# A helical minibinder against a bacterial glycosyl transferase

This site on a bacterial group 1 glycosyl transferase posed a problem of mixed chemistry. Its helices displayed aromatic and aliphatic side chains right beside lysines and arginines, so a binder had to cover a greasy surface while accommodating the charges around it.

Target sequence: MKIVYIARSAIPSRDANSIHVMKMCQAFADNGHEVIFLLPDRSSGCEPGINDIYAYYGVKRNFQIRKFEYQHLKVKFVSQIRQMQKSLHELDPDLVYGRCFLGCTIACLSGYKTIYESHLPLWRSGNIKKLWFSLVTRNRNFKRLVVISEALKTLYSNENIISQDKLFVAHDGADKVIDFQSKAELSGEKERLHVGYSGHLYQGKGVEVIAGVAPLMTEVNFHIIGGKENDIAYWKSVIKSDNVFFYGFKNQTELPKYLNSFDICLLPNQKVVLPCGKRDEKRNISDFTSPLKMFEYMAHKKAIISSDLPVLREVLNESNALLVQCDDFQQWADAITALQDKNKREAIAQQAYEDFMTSYTWKIRAEQVLSNVIK

The starting design was a minibinder of 68 residues in three helices: SKQALVEEGAQQTYESFLAYVAHREETGMTLSEYLDQLEQDIEDYLDDNGLTIDDFNDALFALLERMF

Computed backbone of the complex, before any changes:
């Protein structure tokens, strides 16, 4: 099929949204579709100095990126809609797949079969979105809402704004790992156990767990990948242990070497995770998230110690991870100690890898989200 | 105030778009026809209230980001 993927992602950027979209576009193309990624030409939120967007994300050049101009035009809201409409008519796709609800609206109005993918409950940003959503999802061209967790499906179902036959759950995913041998040079004593974390460092992501556990486990090295400079500086000022090391942000082509170097990976999500550090619990994403790092850890065949949260149990269980109370530092320390046993560590890592290869590759996900949608 | 007028105009623009989506099949108005009318209505609102397009564009984007 010819698929137009429509989003408002900042490309290139470090955002999980951007990574997800680029990986999905590649996966649709890997499955034999002609893929055009359609997005506004925005400079806000983009990484400067990147000449090769595909290389930055570690994706093949098997799909087209098409940016439309809107910023130099008179009324930017109207201009975006005109450019979306124009681009869709020129491309004439068999299907529109999107993370941009405005783009999906225009696709439905223009007569194109449309799938929208949502990672959050749209109505929590305002009540007018709920009415908007209901109008579009009743359109005959609106074929499917993809949500990233069963928990998120439940939230959408309870709002009664979409027919159950249009709801579809697809957890997030990761790339199949080809190179398990390339390793990064880690700081600290090489003979120690290496416990890693990859991701953002803001409140609710769980660096608090590393801060609390590292003083209890001086024979273990803790490695932190990611974060903005300000967040790294904060954690360096708070963490007094000499067994915690920070590496800054690593892009999708650099990160695998670090993951290959870890013995254990932490998924220390807390009960309250607020994007941009906001305290409003209505903006909390912890209950319906599907974290990319979880699947990346599984793909790299790493032993995972995870917070015991219902949404994470949609993927993780006692066979493929150790699950602990998210804010109990002693349980985290006990779990790390238990995984000093190499046989136990390798057994749960192997099961996580098998589950990943069965269900959570980007190629499998791209097939699933299209299954039985075209008639 | 200037900010209040900009926010009101942005809200009216959004409500107009929702009304178009809700009633498109009844009115028979094409998306292109609607967009021409909407652009003129925005220009008239700005002229009537002594506002610039730059003031208005920022408010519309803020509203759009909250919506989508």
């Amino acid at each position: 099929m010819k698929i137009v993927y429509i989003a408002r992602s900042a490309i290139p950027s470090r955002d999980a949204n951007s990574i997800h979209v680029m990986k999905m576009c590649q996966a649709f193309a890997d499955n034999g579709h002609e893929v055009i990624f359609l997005l506004p030409d925005r400079s806000s939120g983009c990484e400067p100095g990147i000449n090769d967007i595909y290389a930055y994300y570690g994706v093949k050049r098997n799909f087209q990126i098409r940016k439309f101009e809107y910023q130099h035009l008179k009324v930017k809201f109207v201009s975006q809609i005109r450019q979306m409409q124009k681009s869709l008519h020129e491309l004439d796709p068999d299907l529109v797949y999107g993370r941009c609800f405005l783009g999906c609206t225009i696709a439905c109005l223009s007569g194109y079969k449309t799938i929208y993918e949502s990672h959050l409950p749209l109505w929590r940003s305002g009540n007018i979105k709920k009415l908007w959503f209901s109008l579009v999802t009743r359109n005959r061209n609106f074929k499917r809402l993809v949500v990233i967790s069963e928990a998120l499906k439940t939230l959408y179902s309870n709002e009664n704004i979409i027919s159950q036959d249009k709801l579809f759950v697809a957890h997030d995913g990761a790339d199949k790992v080809i190179d398990f041998q390339s390793k990064a040079e880690l700081s600290g004593e090489k003979e120690r156990l290496h416990v890693g974390y990859s991701g953002h460092l803001y409140q609710g992501k769980g660096v608090e767990v590393i801060a609390g556990v590292a003083p209890l486990m001086t024979e273990v090295n803790f490695h932190i990948i990611g974060g903005k400079e300000n967040d790294i500086a904060y954690w360096k000022s708070v963490i007094k242990s000499d067994n915690v090391f920070f590496y800054g942000f690593k892009n999708q082509t650099e990160l695998p070497k670090y993951l290959n170097s870890f013995d254990i990976c932490l998924l220390p999500n807390q009960k309250v995770v607020l994007p941009c550090g906001k305290r409003d619990e209505k903006r909390n994403i912890s209950d319906f998230t599907s974290p990319l790092k979880m699947f990346e850890y599984m793909a790299h065949k790493k032993a995972i110690i995870s917070s015991d949260l219902p949404v994470l149990r949609e993927v993780l269980n006692e066979s493929n991870a150790l699950l602990v109370q998210c804010d109990d530092f002693q349980q985290w320390a006990d779990a790390i100690t238990a995984l000093q046993d190499k046989n136990k560590r390798e057994a749960i890592a192997q099961q996580a890898y098998e589950d990943f290869m069965t269900s959570y590759t980007w190629k499998i996900r791209a097939e699933q989200v299209l299954s039985n949608v075209i008639k | 105030s200037k900010q209040a007028l900009v926010e009101e105009g942005a809200q009216q623009t959004y409500e107009s778009f929702l009304a178009y989506v809700a009633h498109r099949e009844e009115t028979g108005m094409t998306l292109s026809e609607y967009l021409d009318q909407l652009e003129q209505d925005i220009e008239d609102y700005l002229d009537d209230n002594g506002l610039t397009i730059d003031d208005f564009n920022d408010a519309l984007f803020a509203l759009l980001e909250r919506m989508f």

Every structure and binding outcome described here came from computation, and none was measured.

In the starting model, binder helix 1 lay across target F77, L109, W132 and L135. Helix 2 followed the target stretch from K74 to Q85, and helix 3 ran from target K74 past F77 to K129. Each step applied one or two swaps to the best design so far.

## Helix 1 and the hydrophobic patch

Step 1, Y20I, was predicted to weaken binding severely. Binder Y20 had only grazed target L109, yet with isoleucine there the binder could no longer be placed reliably on the target. So faint a contact did not explain the loss, though the ring may have supported the binder's own fold.

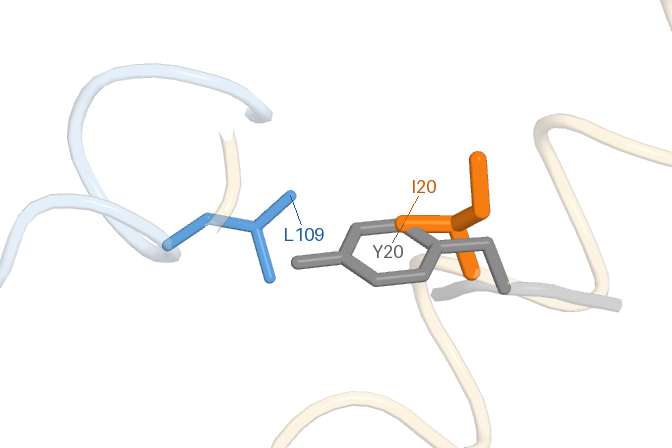
Y20I beside target L109, with the old side chain in gray, the new one in orange and the target residue in blue. Each close-up shows one of several predicted models, with close polar atoms joined by dashes; a bond that most other predictions lack is treated as absent in the text.

Step 2 tried F17H, which was far inferior by the score. Binder F17 had nestled among target F77, I81, L102 and W132, and the histidine variant gave no trustworthy bound arrangement. Histidine is smaller and carries ring nitrogens that need hydrogen-bond partners, which this pocket probably could not supply. The starting design remained the best so far.

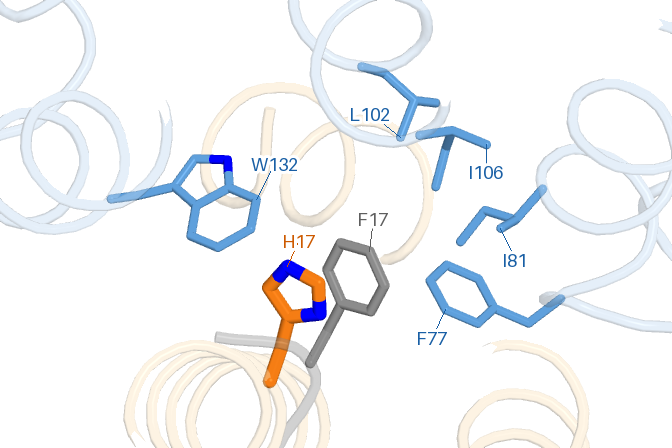
F17H among target F77, I81, L102, I106 and W132.

## The flanks at target R82 and L109

In step 3, the helix 2 swap E39W was predicted to diminish binding. Binder E39 had formed a salt bridge with target R82. Tryptophan instead lay against target K74, V75 and V78, while binder E43 lost its contact with target K74 and binder N57 lost its hydrogen bond to that residue's backbone. The added nonpolar surface apparently did not repay these losses, and the swap was dropped.

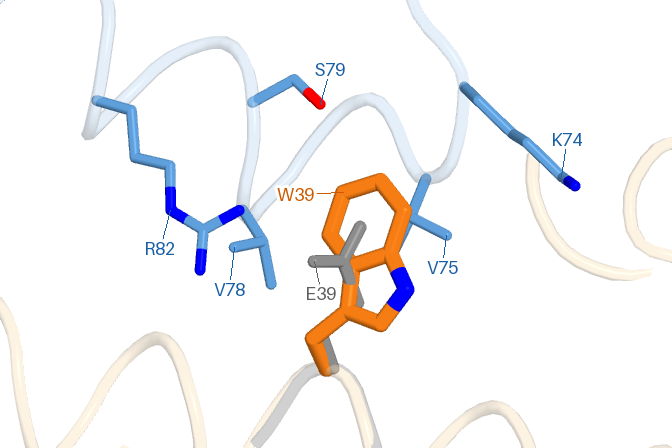
E39W with target K74, V75, V78 and R82.

V21I, in step 4, was predicted to strengthen binding. On helix 1, binder V21 had only just reached target T105, L109 and L135. Isoleucine settled against L109 and L135, and binder L18 gained contact with target L135 too. One extra carbon probably filled a gap while preserving the branched, nonpolar character of the position. This variant became the best design so far.

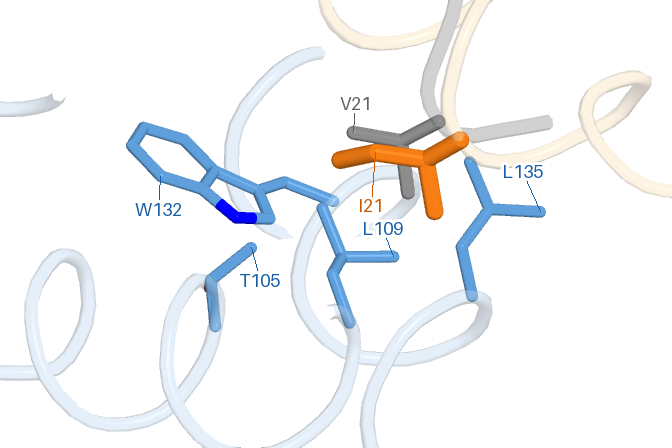
V21I with target T105, L109, W132 and L135.

Step 5 combined R24M/E65D, and the pair was predicted to be harmful. On helix 1, methionine still rested on target L109 but could not donate the hydrogen bond that arginine had made to its backbone. On helix 3, the shorter aspartate gave up the salt bridge from binder E65 to target R8 and merely brushed target K129. Either loss could have been responsible, and neither swap was kept.

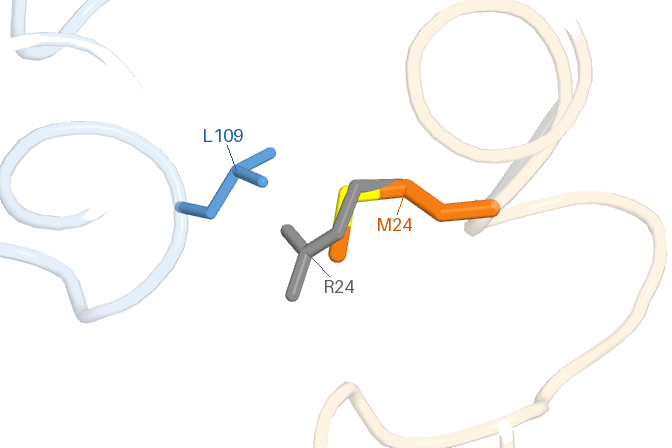
R24M beside target L109.

Step 6, E39P, was inferior by the score. Proline retained contact with target V78 but lost the salt bridge to R82, and binder I42 came away from target V75. Proline also lacks the backbone NH that a helix uses for hydrogen bonding. Since tryptophan had fared poorly here as well, the missing charge pair was a plausible shared cause. Binder E39 stayed.

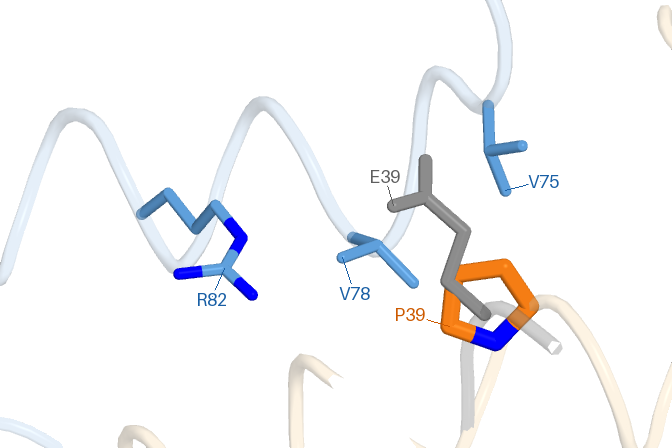
E39P with target V75, V78 and R82.

## Along the helices, from target I81 to I128

Step 7 introduced L35M/R66K, which left predicted binding about the same. On helix 2, methionine kept leucine's contacts with target V78 and I81, though not with R82. On helix 3, position 66 bonded to target K129 through its backbone, so lysine could do the same job as arginine. Elsewhere, binder F17 lost contact with target F77, I81 and W132, while binder F61 and F68 reached F77 and binder D58 paired with target K76. These shifts may have offset one another. The swaps were not carried forward.

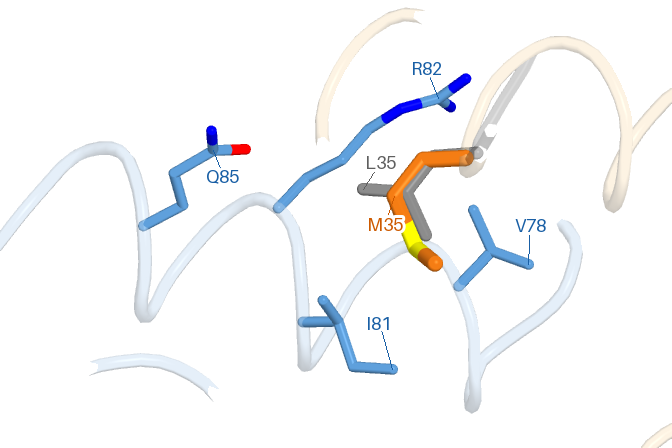
L35M with target V78, I81, R82 and Q85.

The swap in step 8, E15A, was predicted to be harmless but brought no gain. Neither glutamate nor alanine at this helix 1 position held a persistent contact with the target in this comparison, so removing the charge presumably cost little. The best design so far kept E15.

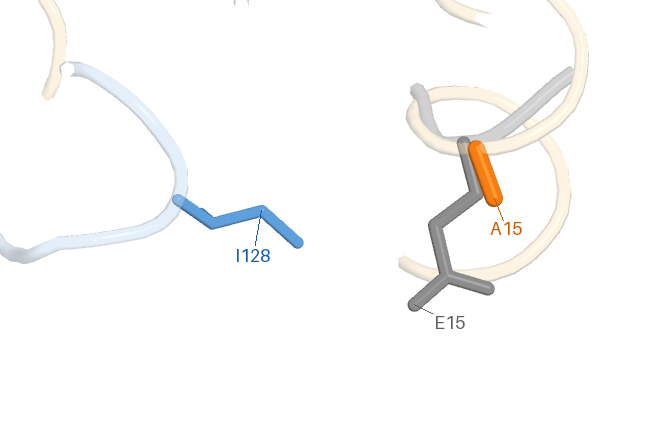
E15A near target I128.

With L35E in step 9, binding was predicted to weaken. Glutamate stayed against target I81 and R82 and even formed a salt bridge with the arginine, but it lost leucine's contact with V78. Binder L18 also parted from target L135, and binder L31 from target I81. Stripping water from a carboxylate is costly, and in this largely nonpolar spot the new ion pair probably could not cover that cost. Leucine was retained.

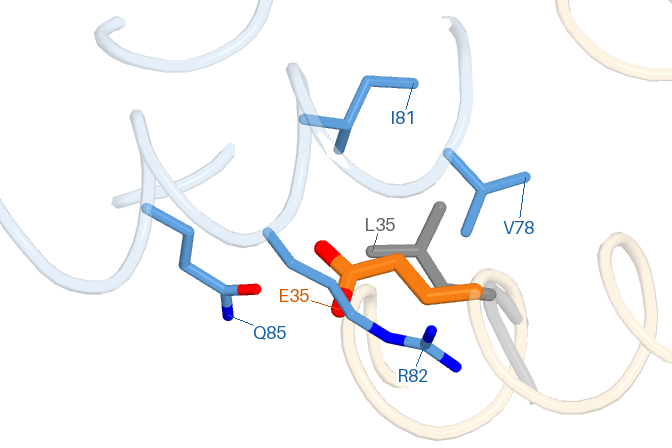
L35E with target V78, I81, R82 and Q85.

Step 10 made two swaps on helix 1, L18V/R24E, and was inferior by the score. Valine still met target I128, L131 and W132 but fell short of L135. Glutamate lost arginine's hydrogen bond to the backbone of target L109 and scarcely reached that residue, while binder I21 shifted from L109 toward target T105 and W132. Poorer coverage of L109 was a possible cause, but this step could not separate the swaps, and the pair was set aside.

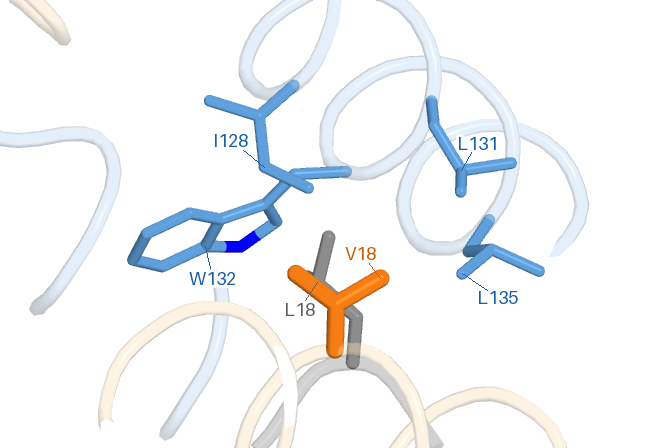
L18V with target I128, L131, W132 and L135.

L35M/L64P, in step 11, was predicted to diminish binding and was not kept. Methionine preserved the contacts with target V78, I81 and R82, whereas proline lost the contact of binder L64 with target F77. L35M had been tolerated alongside R66K, so suspicion fell on the proline, which may also have distorted helix 3. Neither swap was tested alone.

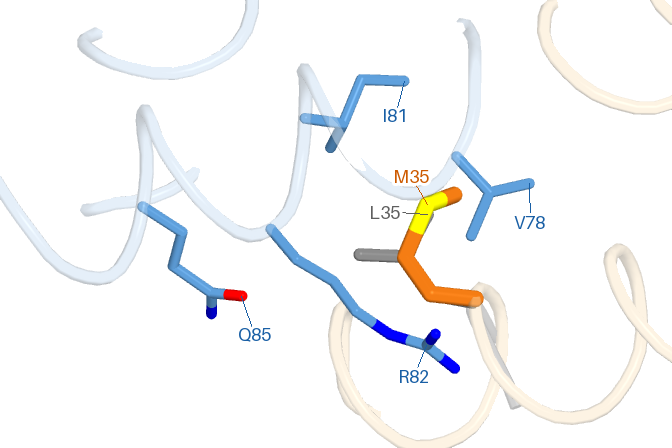
L35M beside target V78, I81, R82 and Q85.

## Around target V75, F77 and W132

Step 12, L18V/E43L, was predicted to boost binding. Valine again held target I128, L131 and W132 and let go of L135. On helix 2, binder E43 had only skimmed target K74, whereas leucine made a nonpolar contact with target V75. Binder L64 meanwhile lost contact with target F77. The new leucine contact was an appealing explanation, but with no single-swap variant the gain belonged to the pair. Both swaps joined V21I in the best design so far.

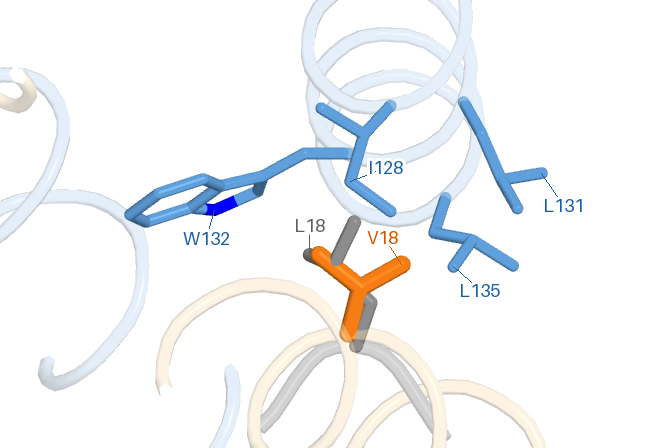
L18V beside target I128, L131, W132 and L135.

In step 13, Y14I was predicted to be helpful. By this point binder Y14, on helix 1, lay against target F77 and W132. Isoleucine kept both partners, and binder L64 regained target F77. The contacts at position 14 did not themselves explain the gain, although a compact side chain without a hydroxyl may have fitted better against the two rings. The swap was carried forward.

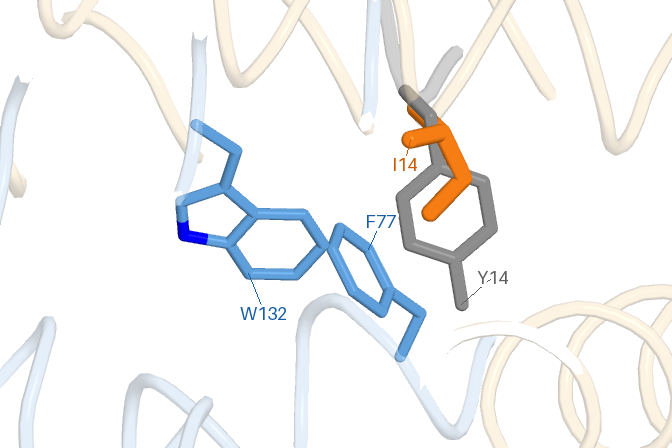
Y14I with target F77 and W132.

Step 14 changed helix 3 with F56Y/F61E and came out about level by the score. Binder F56 had made only glancing contact with target V75, and tyrosine found no lasting partner. Binder F61 had leaned on target R8 and K76, whereas glutamate formed a salt bridge with R8 and a hydrogen bond with target Y70. Binder R24 recovered its hydrogen bond to the backbone of target L109, and binder F68 left target L122. Polar contacts seemed to replace nonpolar ones at little net cost, and neither swap was adopted.

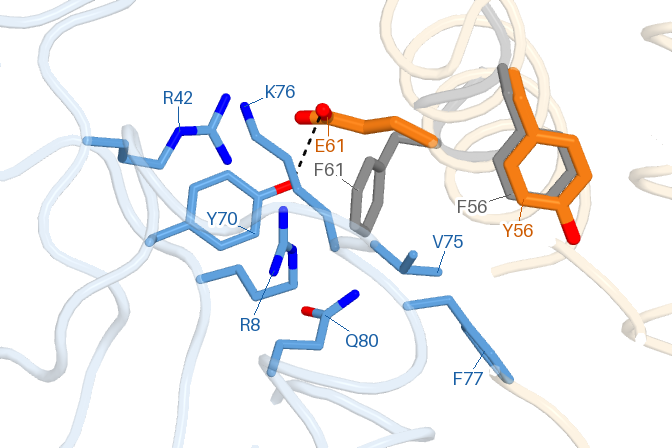
F56Y/F61E with target residues including R8, Y70, V75 and K76.

## The surfaces facing target L135 and I81

A22G/E25M, in step 15, was predicted to leave binding essentially unchanged. On helix 1, removing the methyl group of binder A22 left only a faint contact with target L135, and position 25 engaged the target steadily as neither glutamate nor methionine. Binder L31 also lost contact with target I81. These losses appeared tolerable, but the best design so far stayed as it was.

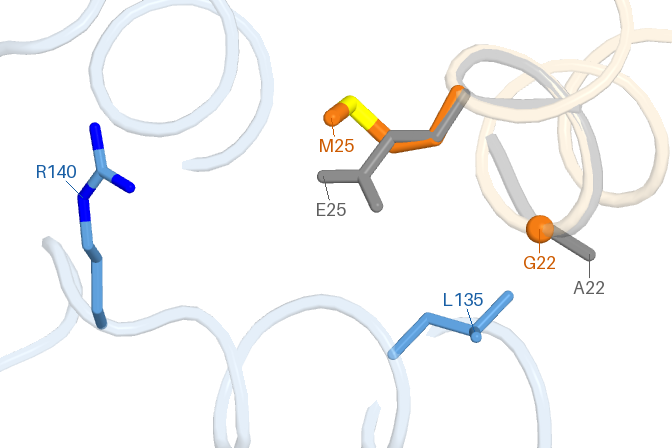
A22G/E25M with target L135 and R140.

Step 16 tried L35F, which was predicted to be harmful. The ring reached target F77 and kept V78 and I81, but lost R82. Its neighbors shifted too: binder F17 left target I81 and L102 and gained L109, and binder L31 also left I81. New contacts from binder I14 to target I128, and from binder R24 to the backbone of target L109, did not compensate. The larger, rigid side chain probably crowded the hydrophobic cluster, and it was not kept.

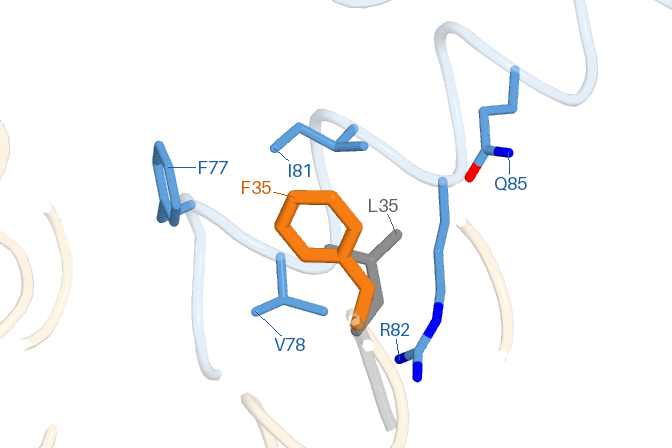
L35F with target F77, V78, I81, R82 and Q85.

## The whole interface

The best design overall came from step 13 and carried Y14I/L18V/V21I/E43L. It was far superior to the start by the score, and its interface was predicted with confidence.

Final sequence: SKQALVEEGAQQTIESFVAYIAHREETGMTLSEYLDQLEQDILDYLDDNGLTIDDFNDALFALLERMF

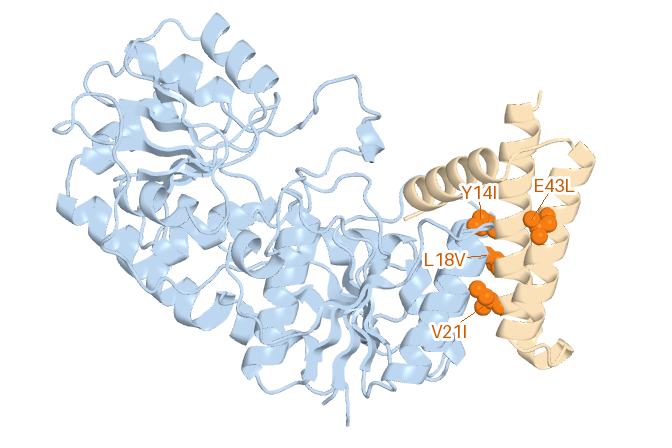
The final complex, with the target in pale blue, the binder in pale orange and the side chains that differ from the start as orange spheres.

The predictions favored a closely fitted nonpolar center. Binder F17 sat among target F77, I81, L102, T105, I106 and W132, supported by isoleucine at binder position 14 against F77 and W132, and at 21 against L109 and L135. Fit seemed to matter more than bulk, since position 21 gained from a larger side chain and position 14 from a smaller one. Binder position 35 suited leucine and tolerated methionine in one pairing. Binder V18 and L43 were favored together, and Y20 was worth keeping despite its slight contact.

Around that center, the predictions favored glutamate at binder position 39, paired with target R82. Keeping binder R24, L64 and E65 was the safer choice, although each was replaced only in a double swap. The changes tried at binder positions 15, 22, 25, 56, 61 and 66 made little difference in the combinations tested. The choices to avoid were histidine at 17, isoleucine at 20, glutamate or phenylalanine at 35, tryptophan or proline at 39, and probably proline elsewhere in the contacting helices.